# Side-chain replacements in a minibinder against a MarR family regulator

The target was a MarR family EPS-associated transcriptional regulator.

Target sequence: MSRPGTGPSQEIHLQVLRTIEARPDVTQRQLAQELGVSLGKTNYCLRALIDRGWVKANNFKNSNNKAAYTYLLTPKGMEEKAKITMKFLRKKMAEYEQLRAEIEDLGREVKRTHGGEHMTDSRHE

Starting binder sequence: QDFADILELLEEYIDKDAELAYEAAIRENGEDDEETRETVANFFKNILEEFDEFVEEFLRRLRR

Backbone model:
């Protein structure tokens, strides 16, 4: 699988943080489904965020006396979410710029070969 | 979709996150003071300013 150094692990962390912010009572199973990863990977990521102090788990009992959890972002977690969001956006915008440049380059190649270079293709053996 | 419109939505998103971060700080520490509010607000403001500078340079490059 890809190296976790920059994009994939930060993207997963961002998705976890965003999901928890929107739905504090999400289960780990539901979160794993949304992330498209295993329950074990989800648990690992969530524990890492808790160990960093970005997330707190709040345990309580529901009306059936079964343990349930809510997750809350700490102030540090909110700050780190913002940092990762901006970093992710910068990365995606840079990727867009590169893709646009590549498309423009291909477009110039097509116009050059289509607009007149067709007549001179025999120059290339 | 216009990048200027995306910036406006992002500013609203970050302002909401700053408010939520302040509420979390009150909940965690019980502090409800101006220093804490300003510290959180300044942190998010600086992130937005850095991002705004990046977007302006990005848009200049796209005009080429």
């Amino acid at each position: 699988m890809s190296r976790p150094g920059t994009g994939p692990s930060q993207e997963i962390h961002l998705q976890v943080l965003r999901t928890i912010e929107a739905r504090p009572d999400v289960t780990q199973r539901q979160l794993a489904q949304e992330l498209g990863v295993s329950l074990g990977k989800t648990n690992y990521c969530l524990r890492a965020l808790i160990d960093r102090g970005w997330v707190k788990a709040n345990n309580f009992k529901n009306s059936n006396n079964k343990a349930a959890y809510t997750y809350l972002l700490t102030p540090k977690g909110m700050e780190e979410k913002a940092k990762i969001t901006m970093k992710f956006l910068r990365k995606k915008m840079a990727e867009y710029e590169q893709l646009r440049a590549e498309i423009e380059d291909l477009g110039r190649e097509v116009k050059r070969t289509h607009g007149g270079e067709h007549m001179t293709d025999s120059r290339h053996e | 979709q216009d990048f200027a419109d995306i910036l406006e939505l992002l500013e609203e998103y970050i302002d909401k996150d700053a408010e939520l971060a302040y509420e979390a700080a009150i909940r965690e520490n019980g502090e409800d003071d101006e220093e804490t509010r300003e510290t959180v607000a300044n942190f998010f403001k600086n992130i937005l300013e850095e991002f705004d500078e990046f977007v302006e340079e990005f848009l200049r490059r796209l005009r080429r």

Every structure and effect described here was predicted computationally, and none was measured in a laboratory.

## Step 1: Glu50Gln + Phe51Tyr

Binding after Glu50Gln + Phe51Tyr was predicted to be weaker than for the starting design, the first reference. The replacements removed a charge and added a hydroxyl in binder helix 2. Neither design could be placed reliably on the target, so contacts offered no explanation.

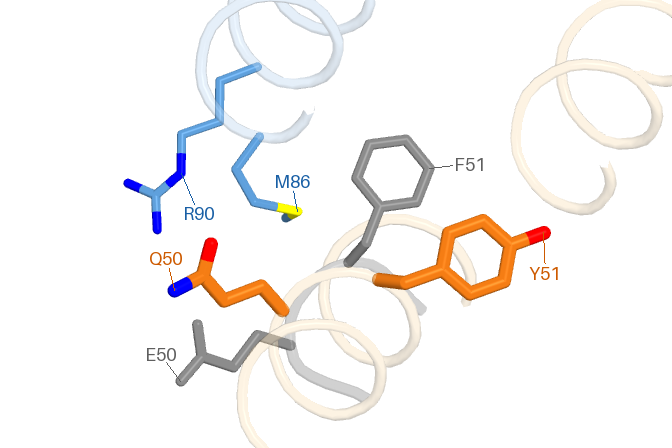
Glu50Gln + Phe51Tyr near target Met86 and Arg90, with the old binder superimposed on the new pose (old side chains gray, new ones orange, target residues blue). Here and below, any dashes link polar atoms that lie close in one sampled model; some don't hold up in repeat predictions, and the text doesn't count them.

## Step 2: Arg27Gln

Once Arg27Gln was introduced, the modelled interaction weakened. Binder helix 1 lost a positive charge, but its position on the target remained uncertain.

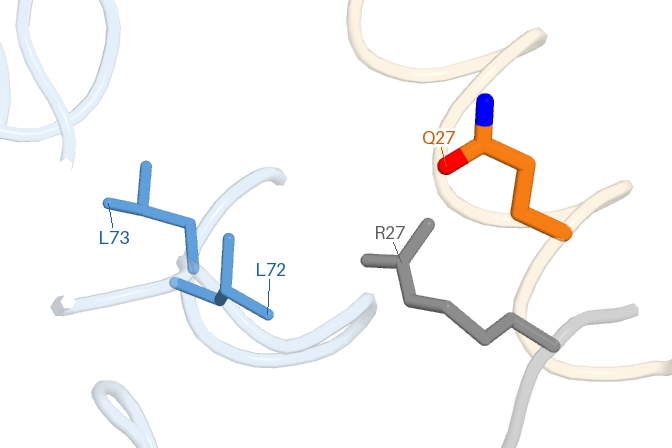
Arg27Gln near target Leu72 and Leu73.

## Step 3: Glu50Lys + Arg63Val

For the Glu50Lys + Arg63Val variant, expected binding was weaker than the reference's. One charge was reversed and another removed near the binder's C terminus, again without interpretable contacts.

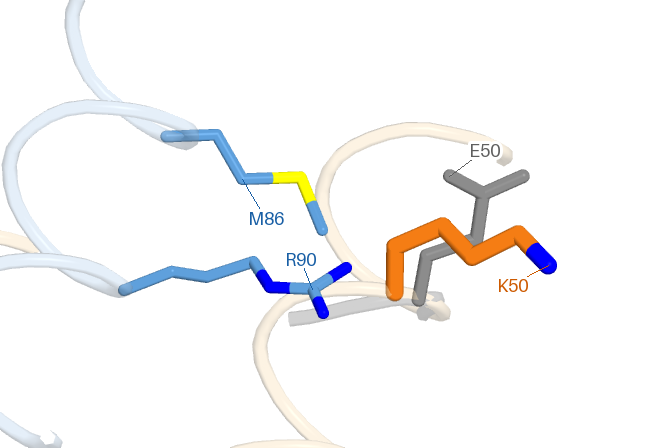
Glu50Lys near target Met86 and Arg90.

## Step 4: Glu50Ile

Predicted binding after Glu50Ile was weaker. A hydrophobic side chain here produced no dependable binding mode, and the starting design remained the reference.

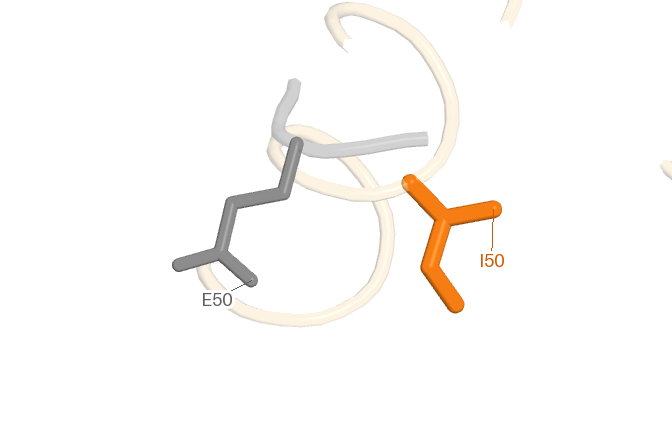
Glu50Ile, with the old binder superimposed on the new pose and no target residue near enough to draw.

## Step 5: Asp17Glu + Leu20Lys

Once Asp17Glu + Leu20Lys was introduced, the predicted interaction strengthened greatly, and a defined pose emerged. In binder helix 1, Glu17 formed a salt bridge with target Lys81, while Lys20 formed one with target Glu21 and lay against target Met78.

Each new residue also sat near a like charge, but the pair plausibly anchored the helix by complementing the target's neighbouring acid and base. Neither replacement was tested alone, and both entered the new reference.

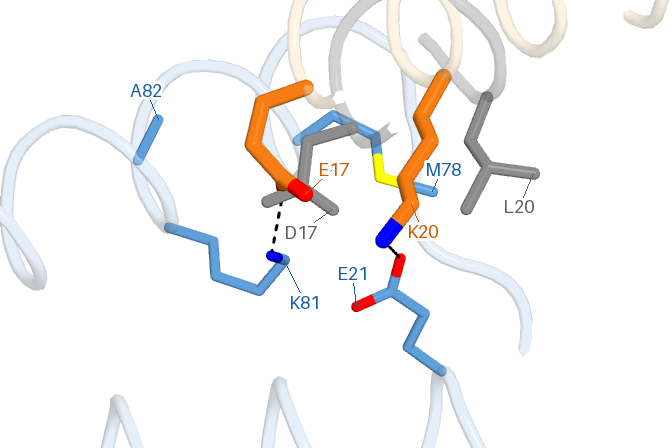
Asp17Glu + Leu20Lys near target Glu21, Met78, Lys81 and Ala82.

## Step 6: Tyr13Leu + Val40Ala

The Tyr13Leu + Val40Ala variant was expected to bind far more weakly than the reference. Binder Tyr13 had hydrogen-bonded to target Thr85 and rested against it and Met86, whereas binder Val40 had only grazed target Glu79. Removing the tyrosine therefore seemed the likelier reason that the pose became uncertain.

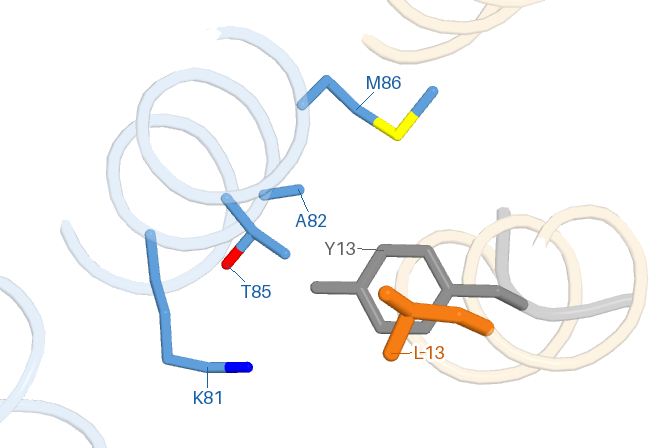
Tyr13Leu superimposed on the earlier pose, near target Thr85 and Met86.

## Step 7: Phe3Tyr + Lys20Arg

Computed binding after Phe3Tyr + Lys20Arg was far weaker, with no reliable placement. Phe3, in the binder's N-terminal loop, had contacted target Tyr96, and binder Lys20 had paired with target Glu21. Ring and charge were both conserved, so the added hydroxyl or the bulkier guanidinium group may have fitted poorly.

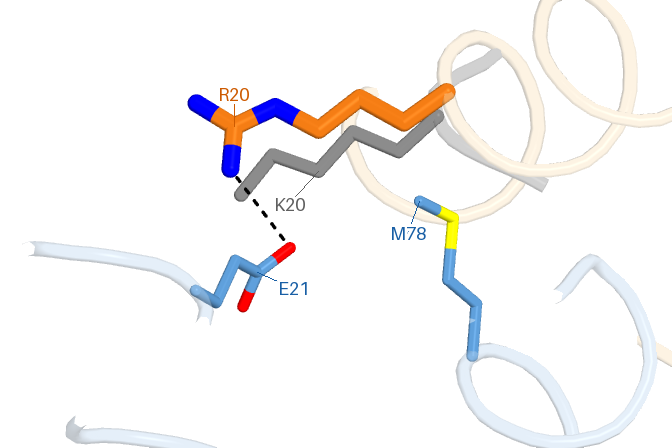
Lys20Arg near target Glu21 and Met78.

## Step 8: Phe54Ala + Leu62Phe

With Phe54Ala + Leu62Phe in place, the modelled interaction weakened sharply and lost its defined geometry. Binder Phe54 had covered target Arg90 and Met93, a surface that alanine probably could not reach. Binder Leu62 had lain against target Arg100 and made a backbone hydrogen bond to it, so its replacement may also have contributed.

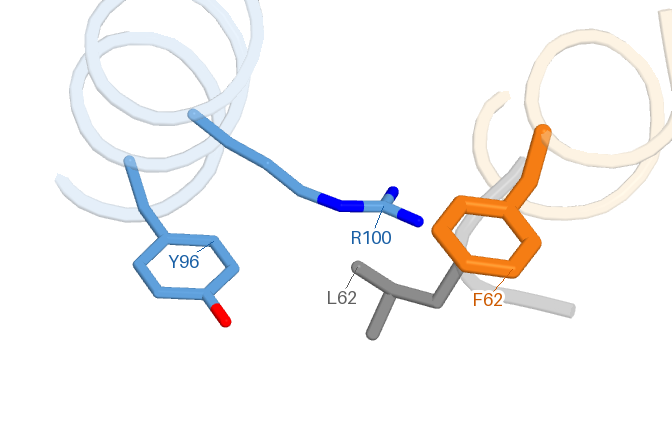
Leu62Phe superimposed on the earlier pose, near target Tyr96 and Arg100.

## Step 9: Phe54Leu

For Phe54Leu, expected binding fell far below the reference's. Although leucine kept the position hydrophobic, the binder no longer docked convincingly. This single replacement suggested that the surface formed by target Arg90 and Met93 needed the size or flat face of the ring.

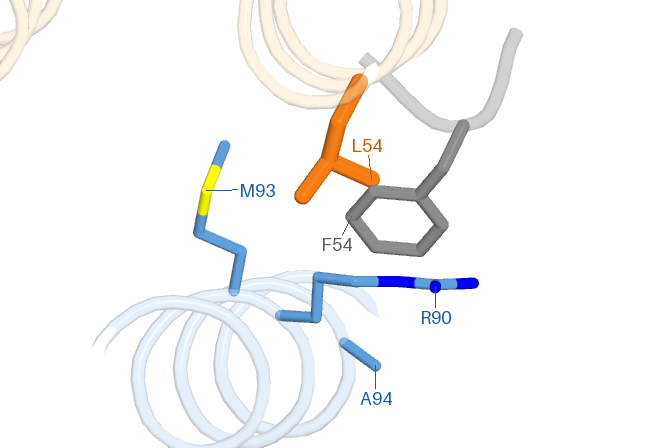
Phe54Leu near target Arg90, Met93 and Ala94.

## Step 10: Arg27Lys + Phe44Lys

Binding after Arg27Lys + Phe44Lys was predicted to be weaker. Binder Arg27 had hydrogen-bonded to the backbone of target Leu73, and binder Phe44 had rested on target Glu79 and Ala82. Neither lysine held a lasting contact. Gains elsewhere, including a hydrogen bond from binder Asn46 to target Glu79, apparently did not compensate.

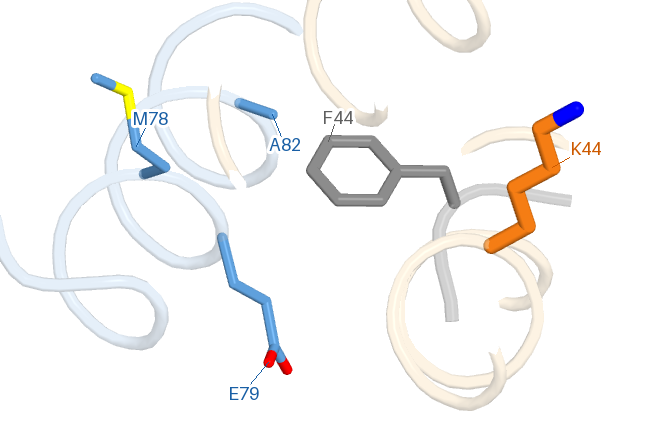
Phe44Lys near target Met78, Glu79 and Ala82.

## Step 11: Arg27His + Arg61Met

Once Arg27His + Arg61Met was introduced, the computed interaction weakened greatly, leaving the pose unresolved. Methionine could not reproduce the salt bridge from binder Arg61 to target Glu97, and histidine may have been too short to reach target Leu73. Their effects were not separated.

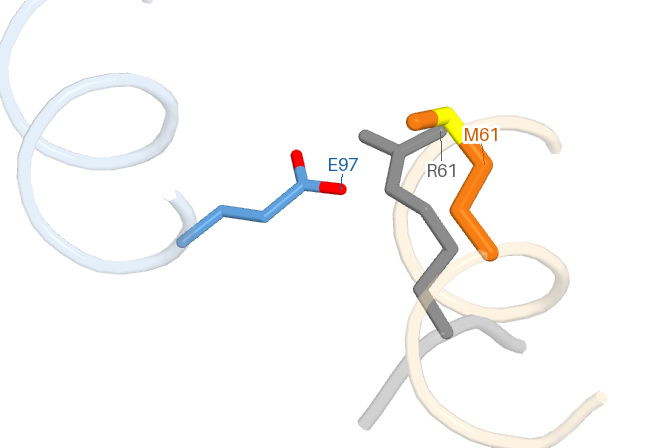
Arg61Met near target Glu97.

## Step 12: Phe58Tyr

The Phe58Tyr variant was expected to bind more strongly than the reference, and replaced it. The ring, in binder helix 2, stayed against target Met93 and Glu97 but left Tyr96. Binder Arg61 lost its salt bridge, and binder Leu62 lost its hold on target Arg100. These contact changes did not explain the gain.

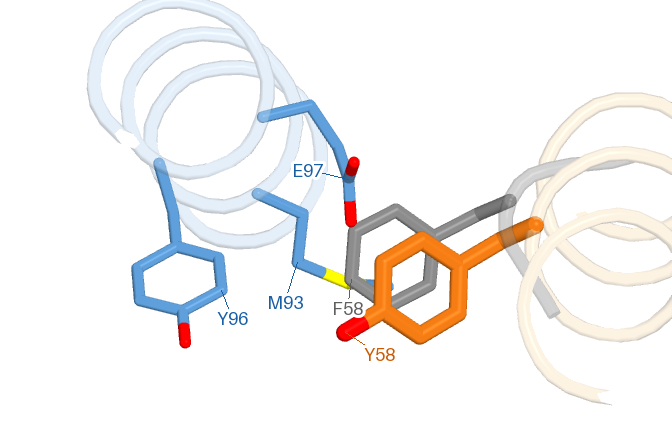
Phe58Tyr near target Met93, Tyr96 and Glu97.

## Step 13: Glu50Val + Phe51Leu

Predicted binding after Glu50Val + Phe51Leu was far weaker, and no trustworthy pose remained. Binder Phe51 had spanned target Met86, Leu89 and Arg90, while binder Glu50 had scarcely reached that arginine. Reduced hydrophobic coverage was a plausible cause, although replacing Glu50 alone had also been unfavorable in step 4.

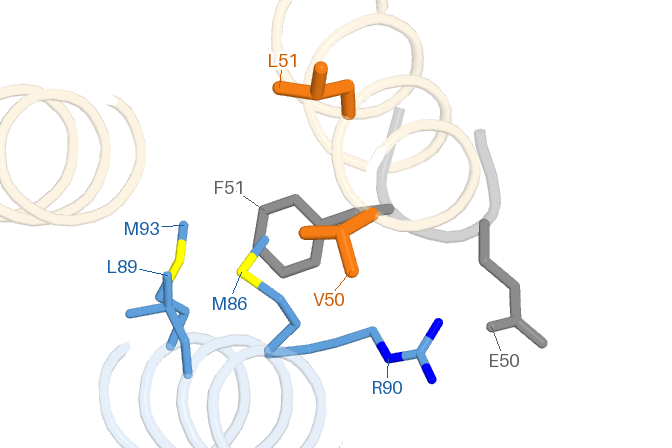
Glu50Val + Phe51Leu superimposed on the earlier pose, near target Met86, Leu89, Arg90 and Met93.

## Step 14: Ile47Leu + Leu62Trp

On introduction of Ile47Leu + Leu62Trp, the modelled interaction strengthened, and both replacements were carried forward. Binder Leu47 retained isoleucine's contacts with target Ala82 and Lys83, but not Met86. Binder Trp62 reached target Glu97 and Gln98, where leucine had made no persistent contact.

Elsewhere, binder Asp2 and Arg63 gained salt bridges to target Arg100 and Glu97, respectively, and binder Ile6 met target Leu89. The large indole may have extended the interface, but its contribution was not isolated.

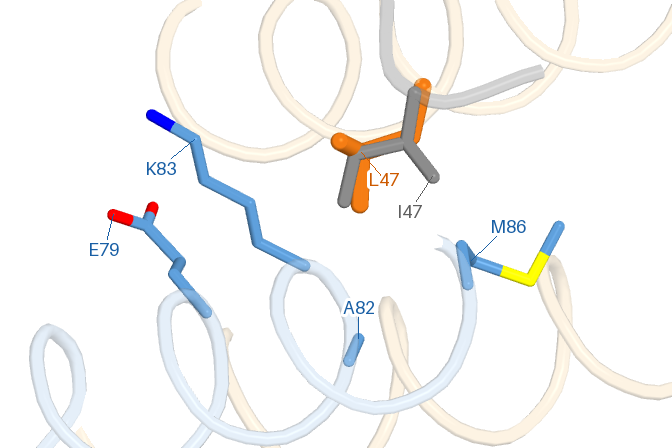
Ile47Leu near target Glu79, Ala82, Lys83 and Met86.

## Step 15: Glu8Lys + Tyr13Phe

For Glu8Lys + Tyr13Phe, expected binding was weaker than the reference's. Binder position 8 made no stable contact with either charge. Phe13 kept tyrosine's contact with target Met86 and added Ala82 and Thr85, but binder Asp2 disengaged from target Tyr96 and Arg100. The local contacts gave no clear cause.

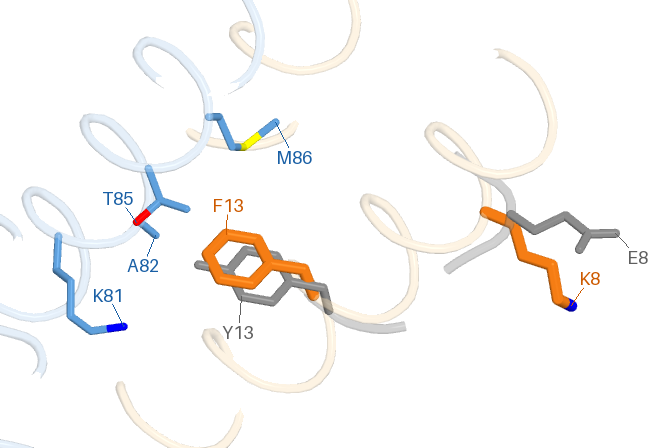
Glu8Lys + Tyr13Phe, shown with target Lys81, Ala82, Thr85 and Met86.

## Step 16: Phe44Met + Tyr58Phe

Binding after Phe44Met + Tyr58Phe was computed to be weaker. Neither new side chain engaged the target consistently. Position 44 lost target Glu79 and Ala82, and position 58 lost target Met93 and Glu97, including a hydrogen bond that Tyr58 made to that glutamate in this reference.

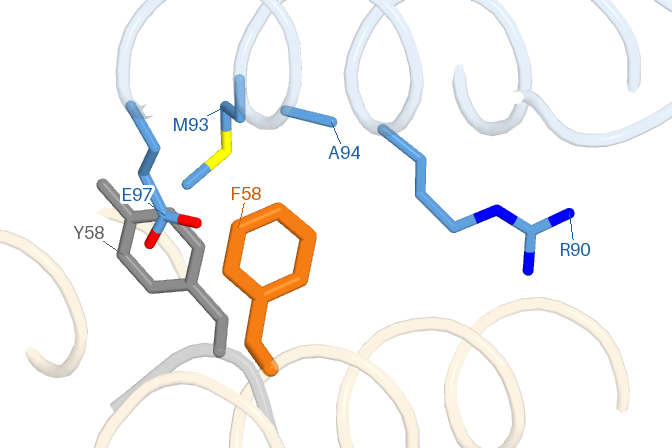
Tyr58Phe near target Arg90, Met93, Ala94 and Glu97.

## Step 17: Phe44Met

Once Phe44Met was introduced alone, the predicted interaction also weakened. Contact with target Glu79 and Ala82 again disappeared, as did the contacts of binder Asp2. Together with step 10, this suggested that flexible chains filled the site less well than a rigid ring.

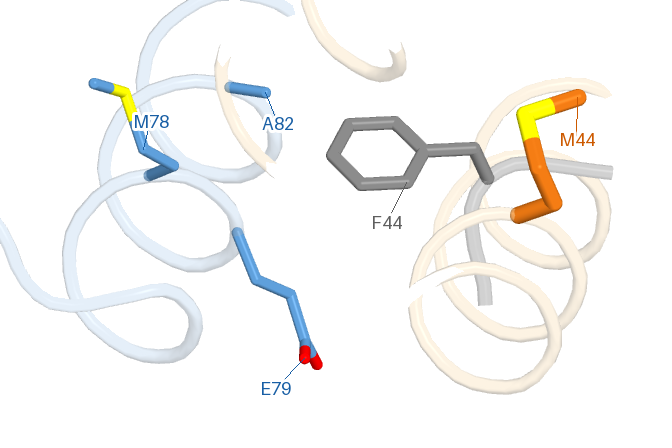
Phe44Met near target Met78, Glu79 and Ala82.

## Step 18: Tyr13Phe + Thr39Arg

The Tyr13Phe + Thr39Arg variant was expected to bind on par with the reference, which was retained. Binder Phe13 touched target Thr85 as well as Met86, and Arg39, replacing an unengaged threonine, formed a salt bridge with target Glu79. Either both replacements were nearly neutral or their effects cancelled.

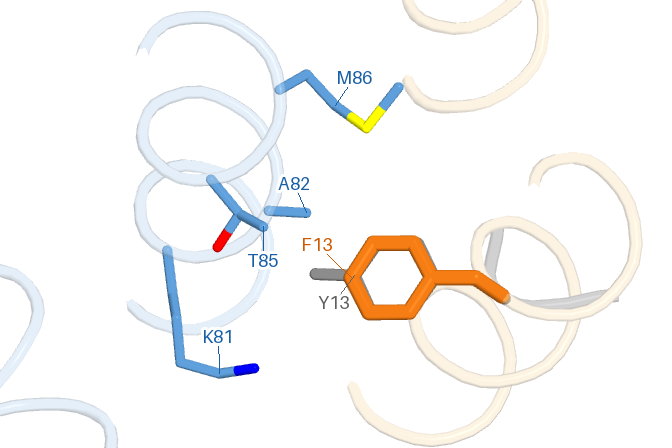
Tyr13Phe near target Lys81, Ala82, Thr85 and Met86.

## Step 19: Gln1Met + Tyr58Phe

Predicted binding after Gln1Met + Tyr58Phe was about the same, and the reference was kept. Binder position 1 stayed unengaged, while Phe58 lay against target Met93 and Glu97 without the hydrogen bond. Binder Asp2 lost its contacts, but gains such as a salt bridge from binder Arg61 to target Glu97 may have offset these losses.

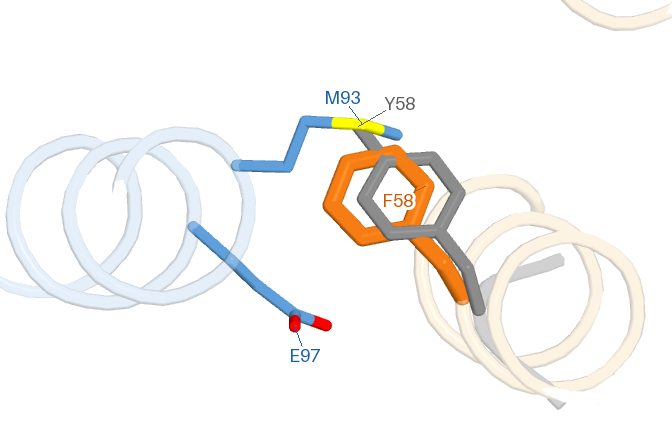
Tyr58Phe near target Met93 and Glu97.

## Asp17Glu + Leu20Lys + Ile47Leu + Phe58Tyr + Leu62Trp

The best design was that of step 14, which included the replacements from steps 5 and 12. It had a confidently modelled interface and was predicted to bind far more strongly than the starting design.

Final binder sequence: QDFADILELLEEYIDKEAEKAYEAAIRENGEDDEETRETVANFFKNLLEEFDEFVEEYLRRWRR

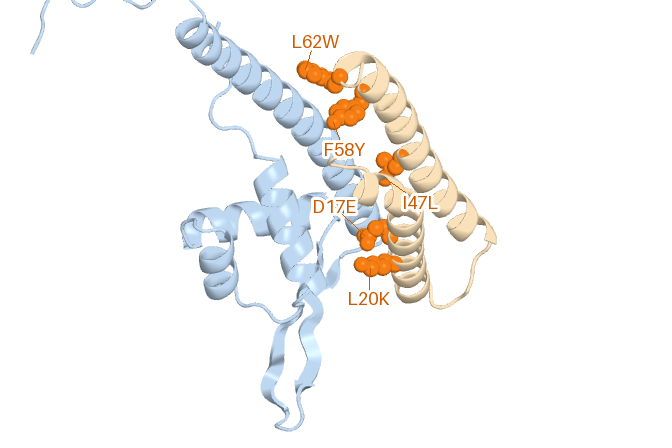
The final complex, with the target pale blue, the binder pale orange and side chains differing from the start as orange spheres.

The predictions favored two binder helices covering the target's helical surface from Pro75 to Arg100. On helix 2, they favored aromatic rings: Phe44 against target Glu79 and Ala82, Phe51 against target Met86, Leu89 and Arg90, and Phe54 against target Arg90 and Met93. Single replacements supported this at positions 44 and 54. Near target Glu97, Tyr58 was favored, although its hydroxyl appeared dispensable in one later variant, and Trp62 was favored jointly with Leu47.

On helix 1, the predictions favored Glu17 and Lys20 together, opposite target Lys81 and Glu21, and probably a ring at position 13 beside target Met86. They disfavored exchanging interface rings for aliphatic side chains, as well as every variant that replaced binder Arg27 or Glu50, for less certain reasons. An added salt bridge did not by itself guarantee stronger predicted binding.